# Designing a nanobody against bacterial V-type proton ATPase subunit E

The target, V-type proton ATPase subunit E: MPQGDAGDFSQAVLEEAKQQAEEIVTLARREAERILDGAREELNEAYRAEQQHAATQKAKTRYRQIVAAAELEAQKQRLLTQERLITKVLDQVQDRLLQVRETPQYPDLLLSLIREGVENVEGDQFEIIVDQADRDLITEALLTKLSTDTGATLTLSDNSQSGITGVIIQRADGRVRYDNSLQGILHRQKDRIRLLIAQELFEESEEH

The starting nanobody, numbered sequentially along its chain: EVQLVESGGGLVQAGGSLRLSCVASGIDIRDSWLAWYRQPPGNERDWVATIVNDHTWYADSVKGRFTVSRDNAKNTLYLQMNSLEPEDTATYYCWDYEEKIWGQGTLVTVSS

This is the structural model for those sequences.
């Protein structure tokens, strides 16, 4: 089981995203600084005009309000940039899932996804749904073996679903559908994956 | 009662060719998911090639030099090995994904 190759795939995507993220974060930081500098210049001019008359509570309150608003806007722009980078990495991961079919590990992976999917659906008659590209891999020998092992009847659906890597198991009555494609698994684990991406992208800080 | 028996191994000089056979009994290889693995001396088994129906996959280290095929009439899986290198020295096994059965192996030694 070449599990290390799948980890190398994910690491390569993350490393490319780190380089792009550093550039984007730098640009966002510069924009935040421009917002803050503009607010400071505006307030310094107003504050200087009032110095001869002693600073008033209104001038101090306005200063604090303008600075606080600028800080909130800068923080908002930083958070939006972080969200955009996480989404971009997720999109790159999804694009790479389509390429897994071309890897040497794919036969082992597909077989394990099929077996896991069949084991997770209760019933005695099931259809297996795959991408058109994988139909020839689902042989009658495989279906017979799986049917014997599970005690159920397994058939290959006449319908294919494009854009999946792996298998969807559907009970013959149409009431239960279990998506064990890589895309379905990614969707179910999306929150955990988003957290891992954020940790990898934004916990590398530089003190410069 | 499913059994895989490899043969065709031997000593060959670098640059040479060798054809391995895996004769199956108890299954019909026509529809089987079959593979070749190899175990270099002192190392773990490495995947070499897989065949399912008309689809084949090869490890990068053998792509272009090795060809997996089968003869359904003889219920036999083949591995044609060309341009052999000393690094190809190993015991070669066939594997059935569905039955999870290994053959006994056949030793290939490639000399410099």
């Amino acid at each position: 089981m070449p599990q290390g190759d799948a980890g190398d795939f994910s690491q390569a995507v993350l490393e490319e995203a780190k380089q792009q993220a550093e550039e984007i974060v730098t640009l966002a930081r510069r924009e935040a600084e421009r917002i803050l500098d503009g607010a400071r210049e505006e307030l310094n001019e107003a504050y200087r005009a009032e110095q001869q008359h002693a600073a008033t509570q209104k001038a101090k309150t306005r200063y604090r309000q303008i600075v606080a608003a600028a800080e909130l806007e800068a923080q908002k722009q930083r958070l939006l940039t972080q969200e955009r980078l996480i989404t971009k990495v997720l999109d790159q991961v999804q694009d790479r899932l389509l390429q897994v079919r071309e890897t040497p590990q794919y036969p082992d992976l597909l077989l394990s996804l099929i077996r896991e999917g069949v084991e997770n659906v209760e019933g005695d008659q099931f259809e297996i749904i795959v991408d058109q590209a994988d139909r020839d891999l689902i042989t009658e020998a495989l279906l017979t073996k799986l049917s014997t092992d599970t005690g159920a009847t397994l058939t290959l659906s006449d319908n294919s679903q494009s854009g999946i890597t792996g298998v969807i198991i559907q009970r013959a009555d149409g009431r239960v559908r279990y998506d064990n494609s890589l895309q379905g698994i990614l969707h179910r684990q999306k929150d955990r994956i988003r957290l891992l991406i954020a940790q990898e992208l934004f916990e590398e800080s530089e003190e410069h | 009662e499913v059994q895989l028996v490899e043969s065709g191994g031997g000593l060959v000089q670098a640059g040479g060719s060798l054809r391995l056979s895996c004769v199956a009994s108890g299954i019909d290889i026509r529809d089987s998911w079959l593979a070749w693995y190899r175990q270099p001396p002192g190392n773990e088994r490495d995947w070499v090639a897989t065949i399912v129906n008309d689809h084949t996959w090869y490890a990068d280290s053998v792509k272009g030099r090795f060809t997996v095929s089968r003869d359904n009439a003889k219920n036999t899986l083949y591995l044609q090995m060309n341009s052999l290198e000393p690094e190809d020295t190993a015991t070669y096994y066939c594997w059935d994904y569905e039955e999870k059965i290994w053959g006994q192996g056949t030793l290939v030694t490639v000399s410099s």

Every structure and outcome here is a computed prediction, and none has been checked by experiment.

## 1. His55Arg

We begin in the nanobody's CDR2 with His55Arg, and predicted binding is improved. Histidine only packs against the target's Leu137. Arginine keeps that contact, forms salt bridges with Asp134 and Asp136, and hydrogen-bonds to the backbone of Ala133. A long, positively charged side chain seems well suited to this acidic stretch of helix. This variant becomes our working design.

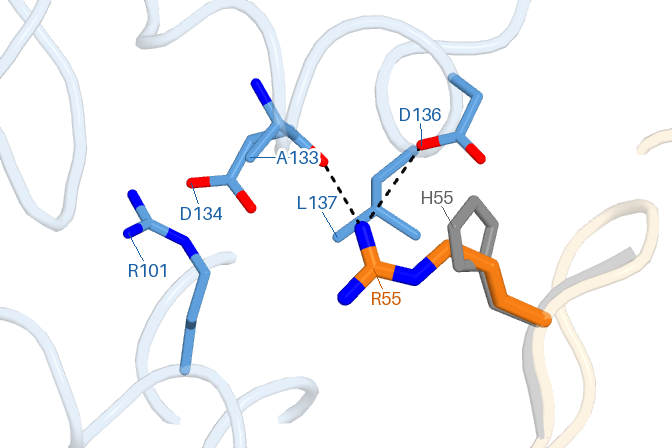
His55Arg beside the target's Ala133, Asp134, Asp136 and Leu137, with the old side chain gray, the new one orange and target residues blue. Here and below, any dashes link polar atoms that lie close in one sampled model; the discussion ignores those that don't recur across predictions.

## 2. Trp33Tyr

Trp33Tyr, in CDR1, brings a large predicted loss. The tryptophan lies against the target's Pro107, Leu110, Leu111, Leu137 and Leu142, and hydrogen-bonds to the Leu137 backbone. With tyrosine, no reliable complex emerges, perhaps because one ring cannot fill this hydrophobic site as well as two. We keep Trp33.

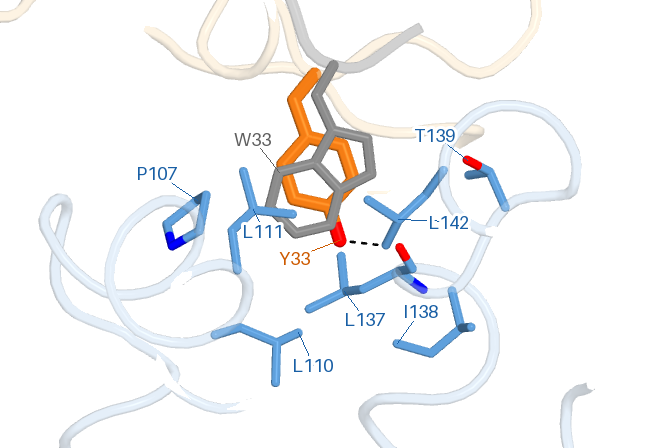
Trp33Tyr among the target's Pro107, Leu110, Leu111, Leu137 and Leu142.

## 3. Glu98Gly

In CDR3, Glu98Gly leaves predicted binding essentially unchanged. Glutamate rests against the target's Leu142 and Lys145, whereas glycine only grazes Lys145. If a whole side chain can go at so little cost, it probably contributes little on balance. The working design retains glutamate.

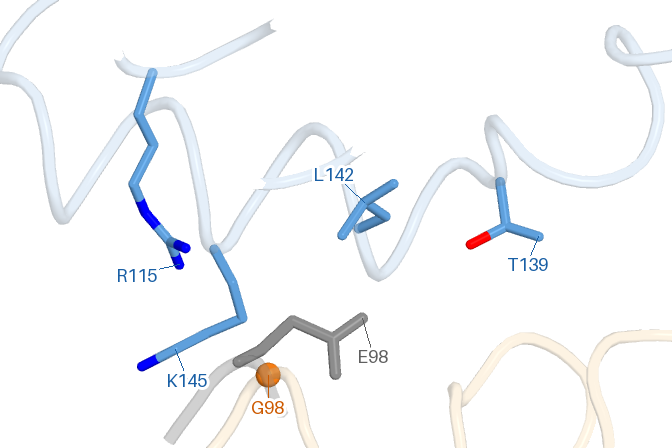
Glu98Gly near the target's Leu142 and Lys145.

## 4. Asn53Arg

Back in CDR2, Asn53Arg comes out ahead in the prediction. Both side chains hydrogen-bond to the backbone of the target's Asp136, but arginine also packs against Asp136 and Thr139. Its extra reach likely helps, and its charge may suit the acidic surroundings, although no salt bridge appears. We carry Arg53 forward alongside Arg55.

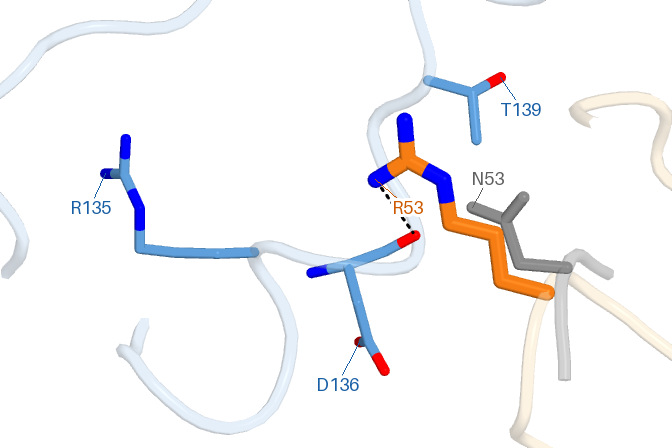
Asn53Arg beside the target's Arg135, Asp136 and Thr139.

## 5. Arg53Leu

At the same position, Arg53Leu is predicted to impair binding severely. Arginine's contacts with the target's Asp136 and Thr139 give way to an uncertain placement of the whole nanobody. Asparagine and arginine are both polar, so this spot may be a poor home for a purely hydrophobic side chain. Arg53 stays.

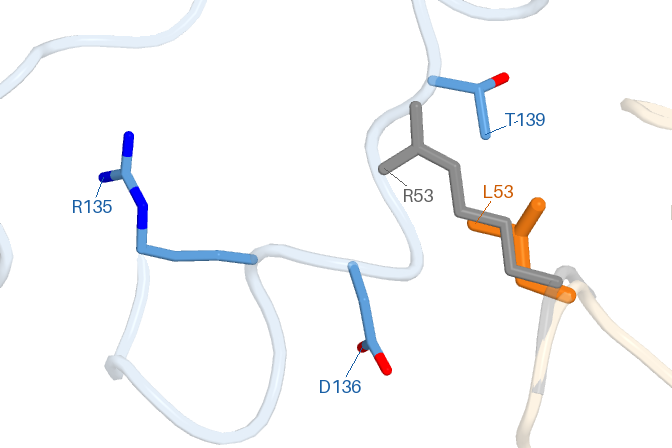
Arg53Leu with the target's Arg135, Asp136 and Thr139.

## 6. Arg55Trp

With Arg55Trp in CDR2, the modelled interface deteriorates sharply. Arginine pairs with the target's Asp134 and Asp136, despite sitting near the like-charged Arg101. Tryptophan cannot form those salt bridges, and its bulk may be hard to accommodate. The variant finds no dependable binding position, so we keep arginine.

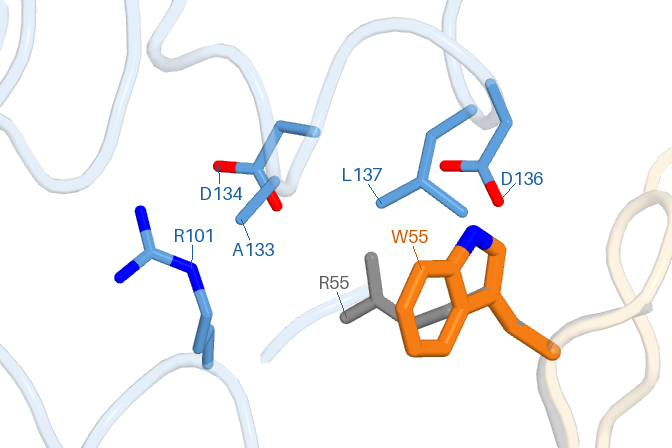
Arg55Trp laid onto the earlier design's pose, near the target's Arg101, Asp134, Asp136 and Leu137.

## 7. Trp33Tyr

Now we revisit Trp33Tyr in CDR1, with Arg53 present, and predicted binding is greatly reduced. This time there is a complex to inspect. Tyrosine keeps most of tryptophan's contacts, including the backbone hydrogen bond, but misses the target's Leu110. Elsewhere, the nanobody's Arg53 loses its hydrogen bond and its Tyr97 leaves Pro107. The smaller ring may seat the whole interface less well. Trp33 remains.

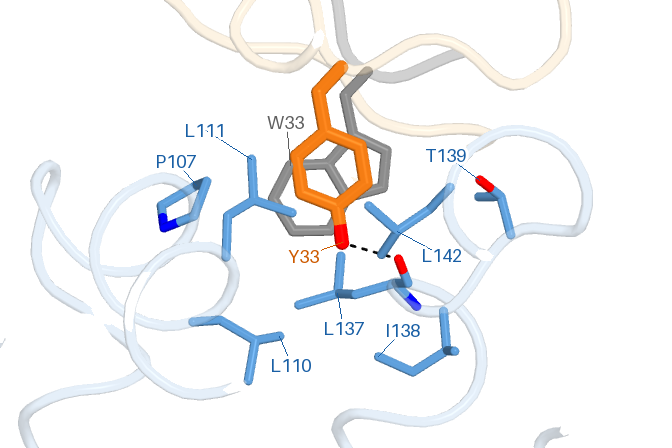
Trp33Tyr shown with the target's Pro107, Leu110, Leu111, Leu137 and Leu142.

## 8. Arg55Tyr

Arg55Tyr, in CDR2, falls far behind in the prediction, with no trustworthy arrangement of the two proteins. Tyrosine can donate a hydrogen bond, but it has no positive charge to offer the target's Asp134 and Asp136. A hydroxyl on a ring is apparently no substitute, and Arg55 stays.

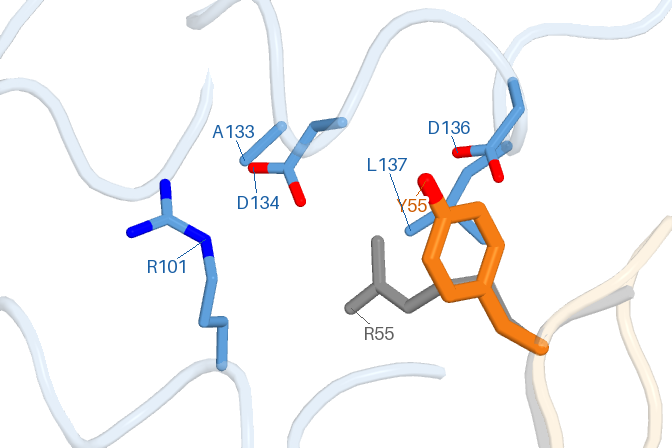
Arg55Tyr placed on the earlier design's pose, beside the target's Ala133, Asp134, Asp136 and Leu137.

## 9. Thr50Asn

Thr50Asn, also in CDR2, gives a predicted loss. Threonine packs against the target's Pro107, while asparagine instead hydrogen-bonds to the backbone of Pro104 in the adjoining loop. The nanobody's Asp31 picks up Ala141, but Arg53 loses its hydrogen bond, Trp57 leaves Leu137, and Tyr97 leaves Leu111. One new polar contact seems not to repay the disturbed packing. We keep threonine.

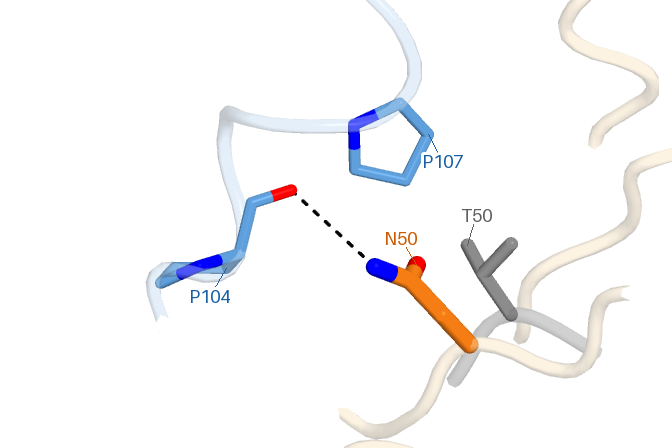
Thr50Asn next to the target's Pro104 and Pro107.

## 10. Tyr97Thr

Turning to CDR3, we find that Tyr97Thr greatly reduces predicted binding. Tyrosine lies against Pro107 and Leu111 on one of the target's helices. The threonine variant cannot be placed with confidence, plausibly because so short a side chain leaves that surface uncovered. Tyr97 is retained.

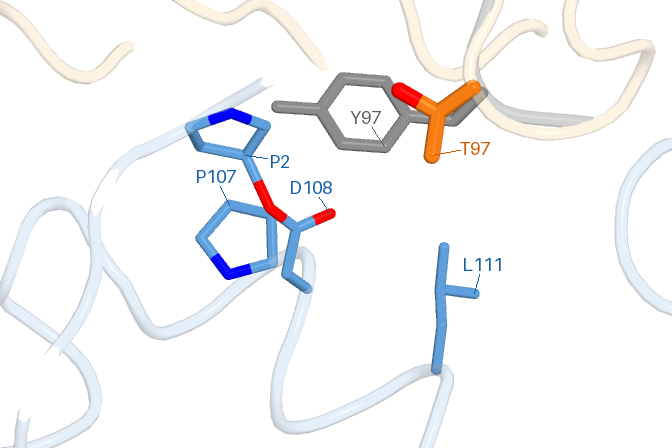
Tyr97Thr overlaid on the earlier design's pose, with the target's Pro107, Asp108 and Leu111.

## 11. Tyr97Ser

For Tyr97Ser, the result is a large predicted loss, again without a well-defined complex. Serine, like threonine, keeps a hydroxyl and gives up the ring. Together they suggest that tyrosine's value lies in its size and its broad face against the target's Pro107 and Leu111. We stay with tyrosine.

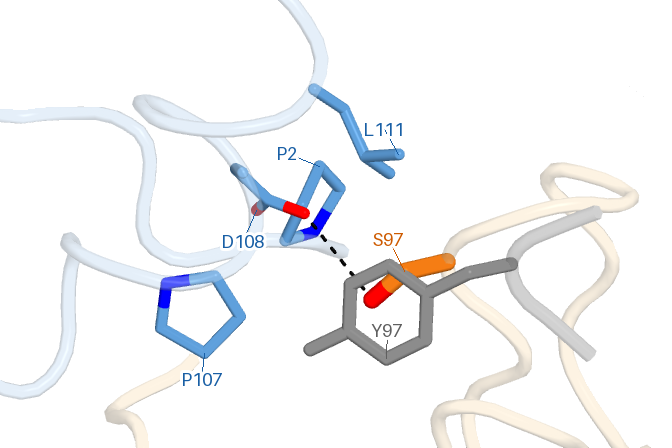
Tyr97Ser near the target's Pro107, Asp108 and Leu111.

## 12. Glu99Trp

Further along CDR3, Glu99Trp makes no real difference to predicted binding. Glutamate forms a salt bridge with the target's Lys145, and tryptophan packs against that same lysine. Lysine has both a charged tip and a hydrocarbon stem, so the two interactions may be of similar worth. Glu99 stays.

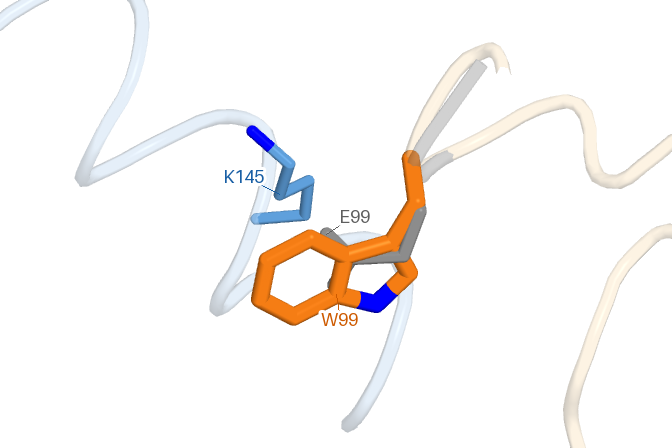
Glu99Trp beside the target's Lys145.

## 13. Val52Ile

With Val52Ile in CDR2, predicted binding holds steady. Valine touches the target's Leu137, and the slightly larger isoleucine reaches Pro107 as well. Meanwhile, the nanobody's Glu99 gains packing against Lys145 and its Arg53 loses the hydrogen bond to Asp136. These small shifts may cancel, and we keep valine.

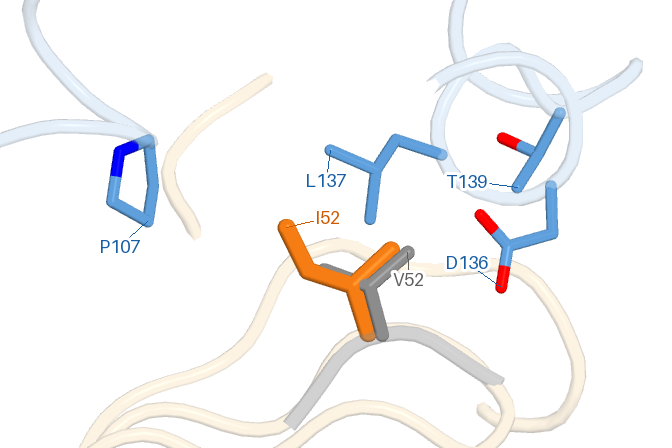
Val52Ile with the target's Pro107 and Leu137.

## 14. Glu98Asp

Glu98Asp, in CDR3, comes out far behind in the prediction. The shorter aspartate still touches the target's Lys145 but loses Leu142. That alone cannot explain the result, since glycine also gave up Leu142 at little cost. Possibly aspartate holds its charge awkwardly close to a hydrophobic surface. We set this variant aside.

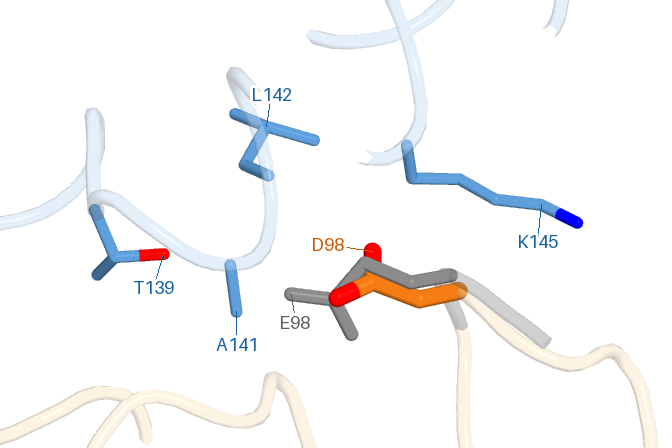
Glu98Asp near the target's Ala141, Leu142 and Lys145.

## 15. Arg55Met

The modelled interface deteriorates markedly with Arg55Met in CDR2, and the nanobody's position becomes uncertain. Methionine is long and flexible like arginine, but cannot pair with the target's Asp134 and Asp136, so length alone seems insufficient. The original histidine managed without those salt bridges too, which suggests that a compact polar ring is tolerated where larger uncharged side chains are not. Arg55 remains.

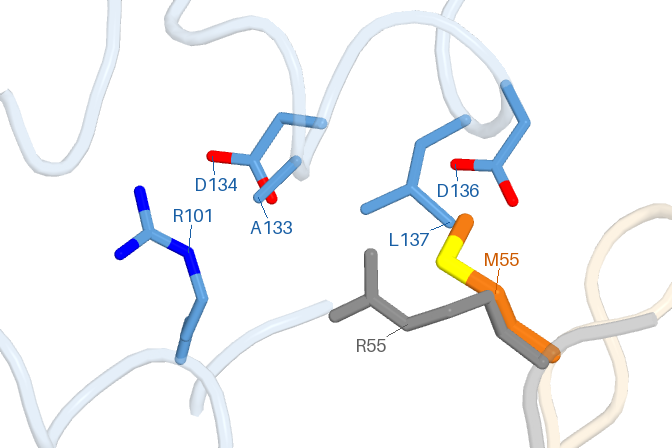
Arg55Met set onto the earlier design's pose, with the target's Ala133, Asp134, Asp136 and Leu137.

## 16. Glu98Leu

In CDR3, Glu98Leu yields a predicted gain. Where glutamate touches the target's Leu142 and Lys145, leucine packs against Leu111, Ala141 and Leu142, and the nanobody's Asp31 also gains contact with Ala141. We can read this as a hydrophobic site, which glycine leaves empty, the acids suit poorly and leucine fills. Leu98 joins the working design.

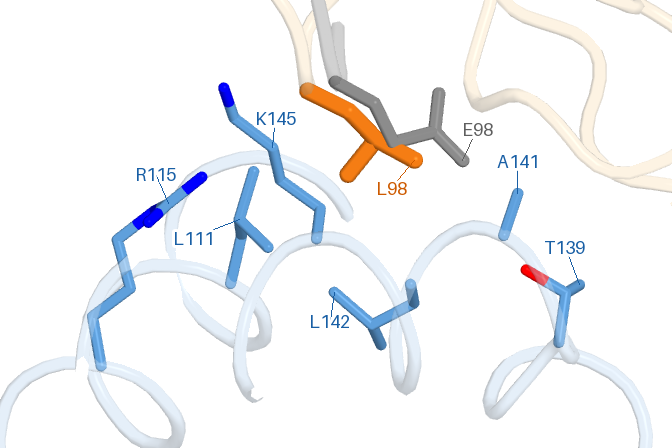
Glu98Leu among the target's Leu111, Ala141, Leu142 and Lys145.

## 17. Ser32Phe

Ser32Phe, in CDR1, leaves predicted binding about where it was. Serine only brushes the target's Ala141. Phenylalanine packs against it, but the nanobody's Leu98 loses contact with Leu111, so the added packing may simply be offset. We keep serine.

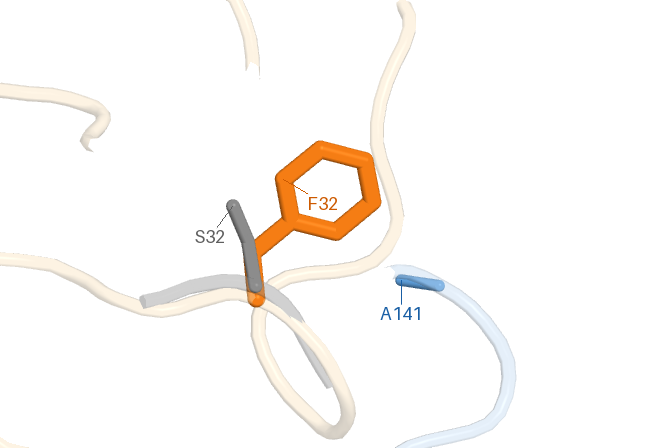
Ser32Phe beside the target's Ala141.

## What this target wants from a binder

Our best design carries His55Arg, Asn53Arg and Glu98Leu. It comes out far ahead of the starting nanobody in the prediction, with a confidently modelled interface.

Its sequence: EVQLVESGGGLVQAGGSLRLSCVASGIDIRDSWLAWYRQPPGNERDWVATIVRDRTWYADSVKGRFTVSRDNAKNTLYLQMNSLEPEDTATYYCWDYLEKIWGQGTLVTVSS

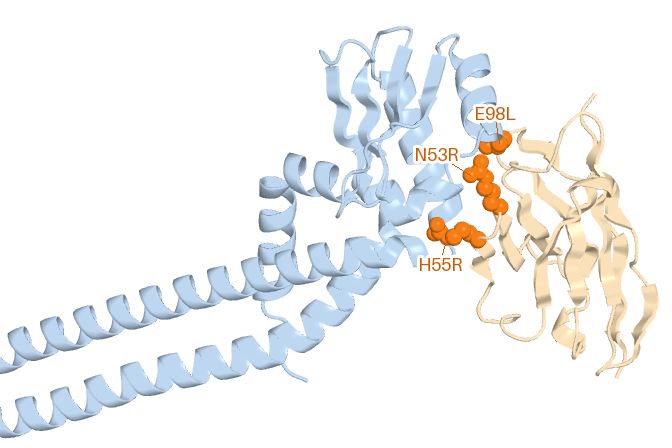
The final complex, with the target pale blue, the nanobody pale orange and the side chains that differ from the start as orange spheres.

The predictions favor, first, thorough coverage of the target's hydrophobic patch of Pro107, Leu110, Leu111, Leu137 and Leu142. The nanobody's Trp33 touches all of these, flanked by the ring of Tyr97 and the nonpolar Leu98. Val52 and Trp57 add packing on Leu137, and framework Trp47 rests on Pro104, though neither Trp47 nor Trp57 was varied.

Second, they favor positive charge facing the target's Asp134 and Asp136, supplied by Arg55. Position 53 does best with a long polar side chain. In the final model, Arg53 touches only Thr139, so its earlier hydrogen bond may be dispensable. Positions 32, 52 and 99 each accept the one substitution tried, without benefit.

As for what to avoid, the predictions argue against shrinking Trp33 or Tyr97, and against leucine at 53, asparagine at 50 or aspartate at 98. At 55, they disfavor trading arginine's charge for a large, uncharged side chain.